Editing a minibinder against a carboxymuconolactone decarboxylase family protein

The target is a carboxymuconolactone decarboxylase family protein from Spirochaetia.

Target sequence: MELNHNHIVDEPIVEPAPIKGLRARLAAFLSRKLFGRVLSPIPVLYTRNPAILSFSLKIERTFAASLSLSETEKALVRLSVSLQNGCSFCGDMALAHAFQKKLSKEKFTALVSGEVDSDSFTDSERALLHFVQNRLAGHVDSSVAGKLKEFFSPRQIVDIGWAIAAECYYNTLALTFGIESDGLVASSRKSVPEETRSRPAKTEPGISVAAS

Starting binder sequence: SAIEDFPYGFELLERLVDLGEENAPDEEVRELLAEIFEVFDDGDIAEILSLIKNSDDPIYREFYRRLIRILAQ

A model of the two together, with the target as the first chain:
């Protein structure tokens, strides 16, 4: 269980806004076309502050085109960070993206199961995952840093550090505003909608706006 | 993938709205429409035009009329 149950009962800080205005309606249209529904960051975050959406587009373009990392390495970082921070929405988006890219189901299944030492991973991928775990725990052991340097250039290490920070940014927004998982992969949606109407059982997490 | 396509597709739509707000020359609008037609199918285009046509803001409703004129050429 990666999530702390103590946070489940909190009410959302803000309610979803009505989707009004041409730009928000166009975002909602595109979300329905590409994801099958309007993802909740649109009415929760982006309708209220479109600049946040614009910034997310730049983050996603950087992930897509400006990192000296493979698609597998990028997806491993994004999923590992989201799992360790307990952000089910961002984790589900990272999994969905990895599967759409036809990346190894074995590796991503192992990662969701917490099996970072699995034989499914290469030595460089395990070094990467250990580094992410150490970084997010607050301290990187010299042996973990040394292993990372065996496999990755200084430029790649900067890119790994940036990717960790960028995913934490999405995780923080999703967790802060109670953005729930979309259920895109295997995430179980738990909802108790009926008799406690004054207290929502669950709030959908925010969407990570993916870039090509 | 949907995750890669959203930022690209939405950037095109934001640029279209920007050109309407700026009252950009017809040639710039036509060039952007060509990019949009490469990404969006006929059903998508109809929905995009419908959203512009039915906007609460008269600037965008006027832009809709201009778009229809350009497309009829």
């Amino acid at each position: 269980m990666e999530l702390n149950h103590n946070h489940i009962v909190d009410e959302p800080i803000v309610e979803p806004a009505p989707i009004k205005g041409l730009r928000a309606r166009l975002a909602a249209f595109l979300s329905r076309k590409l994801f099958g529904r309007v993802l909740s960051p649109i009415p929760v975050l982006y309708t209220r502050n479109p600049a946040i959406l614009s910034f997310s587009l730049k983050i996603e373009r950087t992930f897509a085109a400006s990192l000296s990392l493979s698609e597998t390495e990028k997806a491993l970082v994004r999923l590992s960070v989201s799992l360790q921070n307990g952000c089910s929405f961002c984790g589900d988006m990272a999994l969905a993206h990895a599967f759409q890219k036809k990346l190894s189901k074995e590796k991503f299944t192992a990662l969701v199961s917490g099996e970072v030492d699995s034989d499914s991973f290469t030595d460089s991928e395990r070094a990467l995952l250990h580094f992410v775990q150490n970084r997010l725990a607050g301290h990187v052991d010299s042996s973990v840093a040394g292993k990372l340097k065996e496999f990755f250039s200084p430029r790649q290490i900067v890119d790994i550090g940036w990717a960790i920070a960028a995913e934490c940014y999405y995780n923080t927004l999703a967790l802060t505003f109670g953005i729930e998982s979309d259920g895109l992969v295997a995430s179980s949606r738990k909802s108790v909608p009926e008799e406690t109407r004054s207290r929502p059982a669950k709030t959908e997490p925010g969407i990570s706006v993916a870039a090509s | 993938s949907a995750i890669e396509d959203f930022p690209y597709g939405f950037e095109l739509l934001e640029r279209l709205v920007d050109l309407g707000e700026e009252n950009a020359p017809d040639e710039e609008v036509r060039e952007l429409l060509a990019e949009i037609f490469e990404v969006f199918d006929d059903g998508d285009i109809a929905e995009i035009l419908s959203l512009i046509k039915n906007s609460d803001d008269p600037i965008y409703r006027e832009f809709y009329r201009r778009l229809i004129r350009i497309l009829a050429q």

All structures and binding effects described here are computed predictions, not measurements.

The first variant, D18N, leaves predicted binding essentially unchanged. In the binder's first helix, Asp18 forms a salt bridge with target Arg23, and the neutral Asn18 accepts a hydrogen bond instead. The charge appears dispensable, at least while a polar contact remains. The starting design stays the parent sequence.

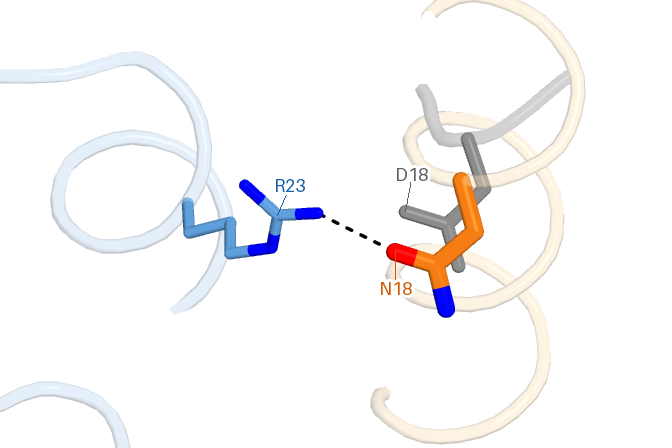
D18N beside target Arg23, with the old side chain in gray, the new one in orange and the target in blue. Each close-up shows one of several predicted models, with close polar atoms joined by dashes; the text follows the consensus of the predictions, so the two can differ.

For A2R+F40P+D44Y, the predicted effect is strongly negative. In the parent sequence, Ala2 lies against target Leu34 and Phe35, loop residue Phe40 meets target Leu30, and Asp44 in helix 3 touches target Phe29 and pairs with target Lys33. The variant cannot be placed reliably on the target, so its contacts are unknown. Lost packing, a lost salt bridge or backbone strain from proline could each contribute. The edits are dropped.

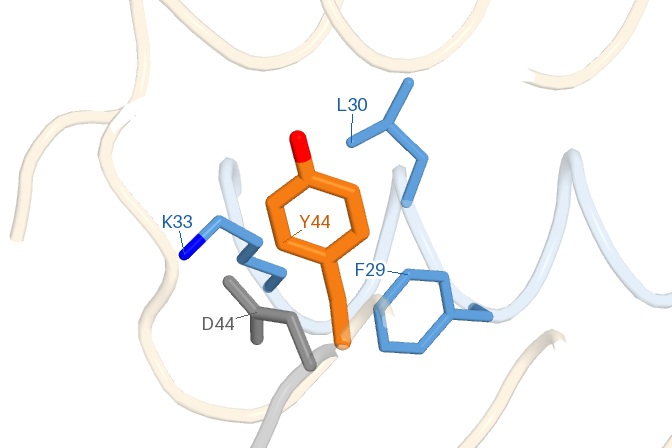
D44Y laid onto the pose of the parent sequence, near target Phe29, Leu30 and Lys33.

With E4Y+P7V+L13F, all in helix 1, predicted binding is about the same. Binder position 4 gives up target His97 and a salt bridge to target Lys101, and the tyrosine rests on target Arg61. Binder Val7 keeps the proline's contact with target Leu57 but not Glu60, while binder Phe13 reaches beyond target Leu26 to Phe29 and Leu30. Gains and losses may cancel, and the parent sequence is retained.

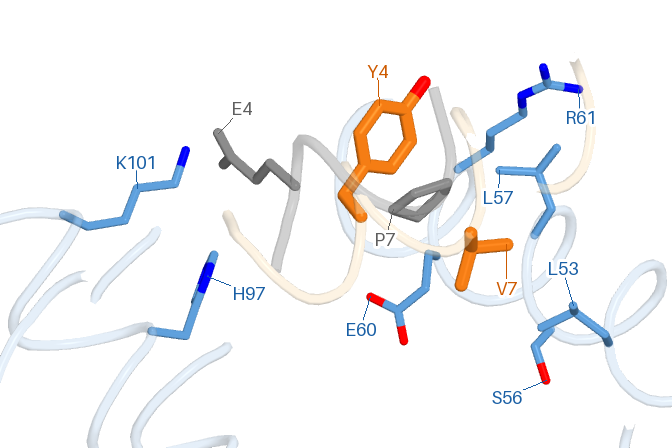
E4Y and P7V among target Leu57, Glu60, Arg61, His97 and Lys101.

F6I has a roughly neutral predicted effect. Binder Phe6 in helix 1 spans target Ala27, Leu30, Ser31, Leu34, Phe35 and Val209, whereas the smaller isoleucine meets target Leu34, Phe35 and Ala211. The binder shifts, losing contacts at its N-terminus and bringing its Phe10 against target Leu30, which may compensate. The edit is not kept.

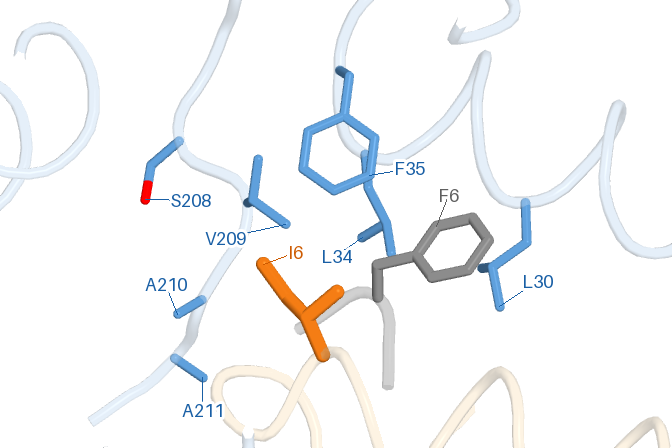
F6I with target Leu30, Leu34, Phe35, Val209 and Ala211.

F10Y improves predicted binding. In helix 1, binder Phe10 contacts target Leu26, Ala27 and Leu53, and the tyrosine exchanges the first of these for target Leu57. The salt bridge from binder Glu14 to target Arg23 disappears. No hydrogen bond to the target is seen for the new hydroxyl, so a better seating of the ring is a possible explanation. This variant becomes the parent sequence.

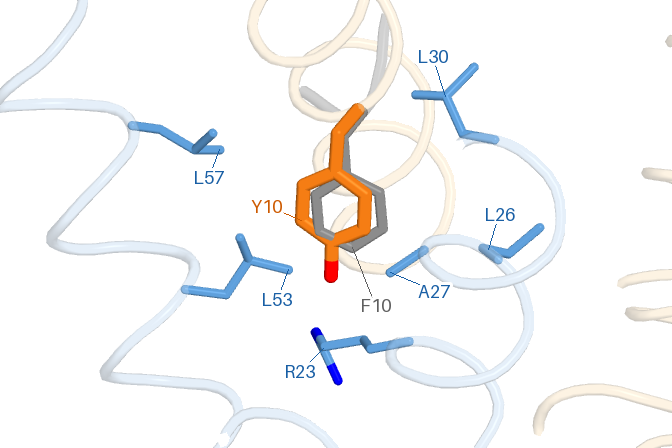
F10Y among target Leu26, Ala27, Leu30, Leu53 and Leu57.

P7R+E11Q+E47M makes little difference to predicted binding. Binder Pro7 touches only target Glu60 in the current parent sequence. Arginine adds target Leu57 and Arg61, but puts two positive charges close together. Binder Gln11 loses the glutamate's salt bridge to target Arg61, and binder Met47 in helix 3 stays on target Phe29. Poorer electrostatics may offset the extra packing, and none of the edits is carried forward.

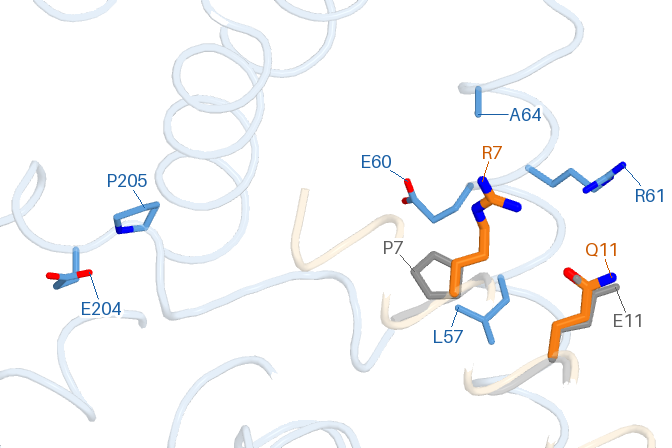
P7R and E11Q facing target Leu57, Glu60 and Arg61.

The E4D variant is superior by the score. Near the start of helix 1, binder Glu4 forms a salt bridge with target Lys101. Aspartate preserves it while also touching and hydrogen bonding to target His97, and binder Ile3 gains contact with target Phe35. The shorter acid seems to fit this polar site more closely. E4D joins F10Y in the parent sequence.

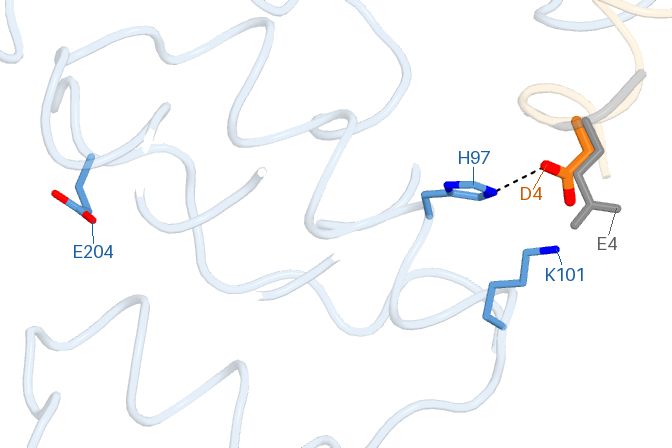
E4D beside target His97 and Lys101.

L51R reduces predicted binding. Binder Leu51 in helix 3 sits against target Arg25, Leu26 and Phe29. Arginine keeps these neighbors and adds a backbone hydrogen bond to target Arg25, but also brings its own positive charge near that residue. Repulsion, or the cost of placing a charge on a largely nonpolar patch, may explain the loss. Leucine stays.

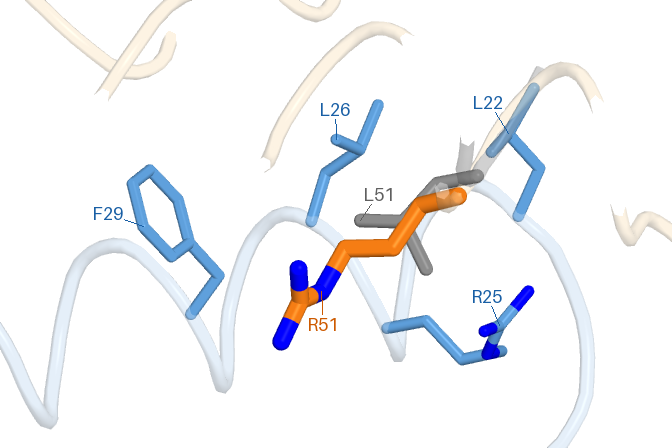
L51R with target Leu22, Arg25, Leu26 and Phe29.

After I52D, predicted binding is effectively unchanged. Binder Ile52 in helix 3 leans on target Leu22, which the aspartate only grazes. Elsewhere, binder Pro7 gains contact with target Leu57, and binder Ser1 loses a hydrogen bond to target Gln100. The packing at position 52 appears to matter little. The edit is left out.

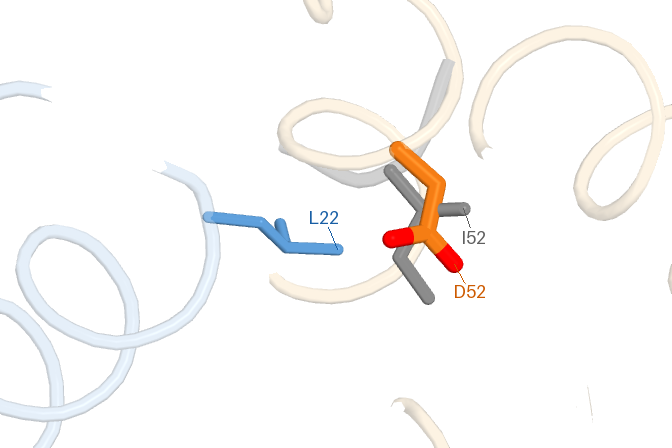
I52D next to target Leu22.

The predicted effect of A2N+P7V+S55D is positive. Where binder Ala2 simply touches target Leu34 and Phe35, asparagine hydrogen bonds to the backbone of target Leu34, keeps Phe35, and bonds through its own backbone to target Gln100. Binder Val7 covers target Leu57, Glu60 and Arg61, whereas proline only brushes the leucine. In a binder loop, Ser55 has no stable partner, but Asp55 forms a salt bridge with target Arg25 and a hydrogen bond to the backbone of target Leu22. The hydrogen bond to target His97 also passes from binder Asp4 to Ser1. Any of the edits could contribute, and all three enter the parent sequence.

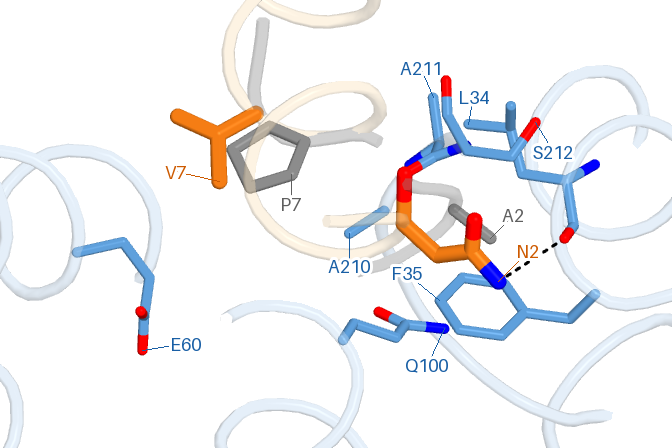
A2N and P7V with target Leu34, Phe35, Glu60 and Gln100.

N2A+V7A+Y60H is inferior by the score. Binder Ala2 lacks the side-chain hydrogen bond to target Leu34, and binder Ala7 loses target Glu60 and Arg61 and scarcely reaches Leu57. In helix 4, binder His60 touches target Leu22 as the tyrosine does. The contacts point to the two alanines as the likelier cause, though the histidine cannot be excluded. The parent sequence stands.

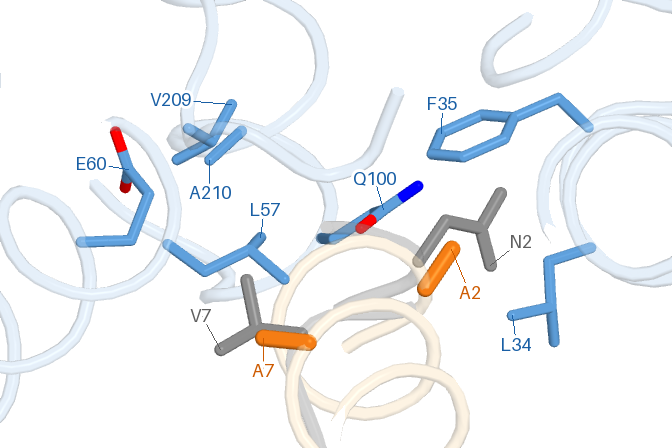
N2A and V7A near target Leu34, Phe35, Leu57, Glu60 and Gln100.

With L13A, predicted binding holds about level. Binder Leu13 in helix 1 touches target Leu26 and Leu30, and alanine retains only the former. Packing against target Arg23 passes from binder Val17 to Tyr10. Since the earlier variant containing L13F is also neutral, this position seems tolerant of size. The edit is not adopted.

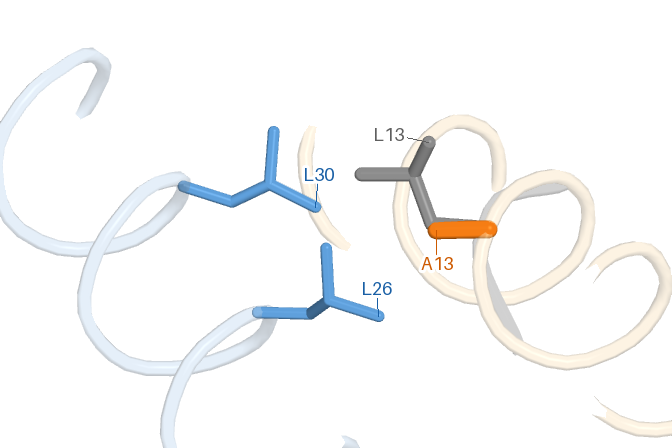
L13A opposite target Leu26 and Leu30.

E47Q has no appreciable predicted effect. Glutamate and glutamine at this helix 3 position both lie against target Phe29, a contact that apparently needs no charge. The parent sequence keeps Glu47.

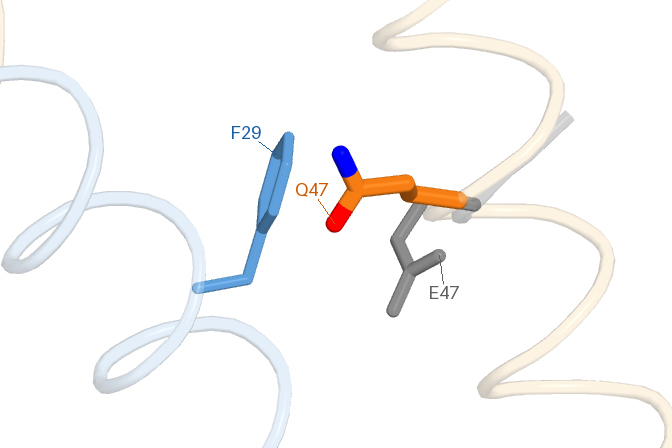
E47Q beside target Phe29.

For F6L+G9W+L51K, predicted binding is reduced. Binder Leu6 holds target Leu30 and Leu34 but loses the ring's contacts with target Ala27, Ser31 and Val209. Also in helix 1, binder Trp9 reaches target Leu30, Lys33 and Leu34, where glycine makes almost no contact. Binder Lys51 keeps the leucine's partners but sits near the positive charge of target Arg32. This echoes L51R and suggests that a cation is unfavorable here, although the other edits may share responsibility. All three are discarded.

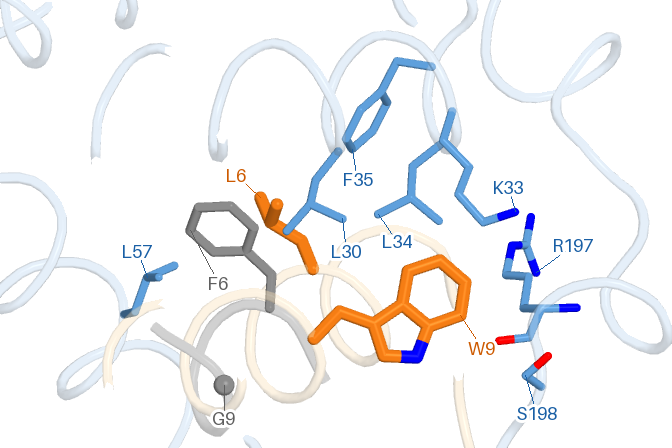
F6L and G9W with target Leu30, Lys33, Leu34 and Phe35.

N2T leaves predicted binding much as it is. Threonine at binder position 2 loses the hydrogen bond to the backbone of target Leu34, but rests against that residue and target Phe35 and adds a side-chain hydrogen bond to target Gln100. One polar contact seems to replace another, and the parent sequence keeps Asn2.

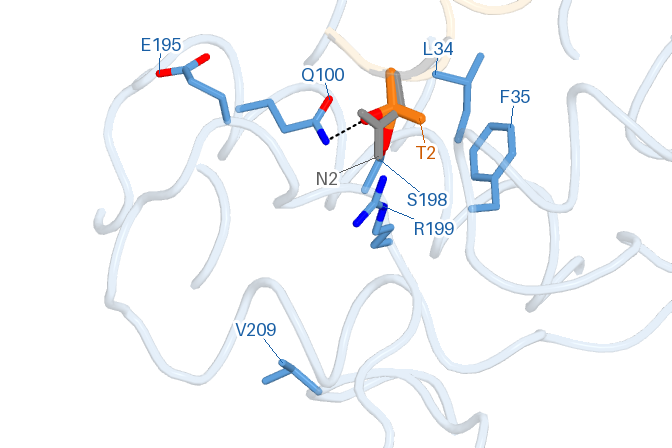
N2T among target Leu34, Phe35 and Gln100.

The best design overall carries A2N+E4D+P7V+F10Y+S55D. Its predicted binding is greatly improved over the start, and its interface is modelled with confidence.

Final binder sequence: SNIDDFVYGYELLERLVDLGEENAPDEEVRELLAEIFEVFDDGDIAEILSLIKNDDDPIYREFYRRLIRILAQ

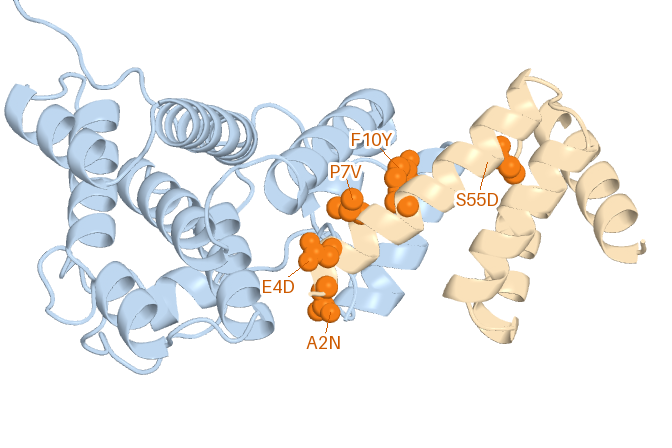
The final complex, with the target in pale blue, the binder in pale orange and side chains that differ from the start as orange spheres.

Against this target, the predictions favor a nonpolar face on binder helices 1 and 3, edged with acids and hydrogen-bonding groups. Binder Ile3, Phe6, Val7 and Tyr10 cover a surface that includes target Leu30, Leu34, Phe35, Leu53 and Leu57, while binder Ile48 and Leu51 cover target Leu26 and Phe29. Around them, binder acids pair with target bases: Asp4 with Lys101, Glu11 with Arg61, Asp18 and Glu21 with Arg23, Asp44 with Lys33, and Asp55 with Arg25.

On the binder, tyrosine at 10 and aspartate at 4 each improve predicted binding as single edits. Asparagine at 2, valine at 7 and aspartate at 55 are supported as a group, and threonine serves about as well at 2. Positions 13, 18, 47 and 52 tolerate the replacements tried, and position 6 accepts isoleucine with a shift in pose. The predictions disfavor a positive side chain at 51, alanines at 2 and 7 together with histidine at 60, and above all the combination A2R+F40P+D44Y.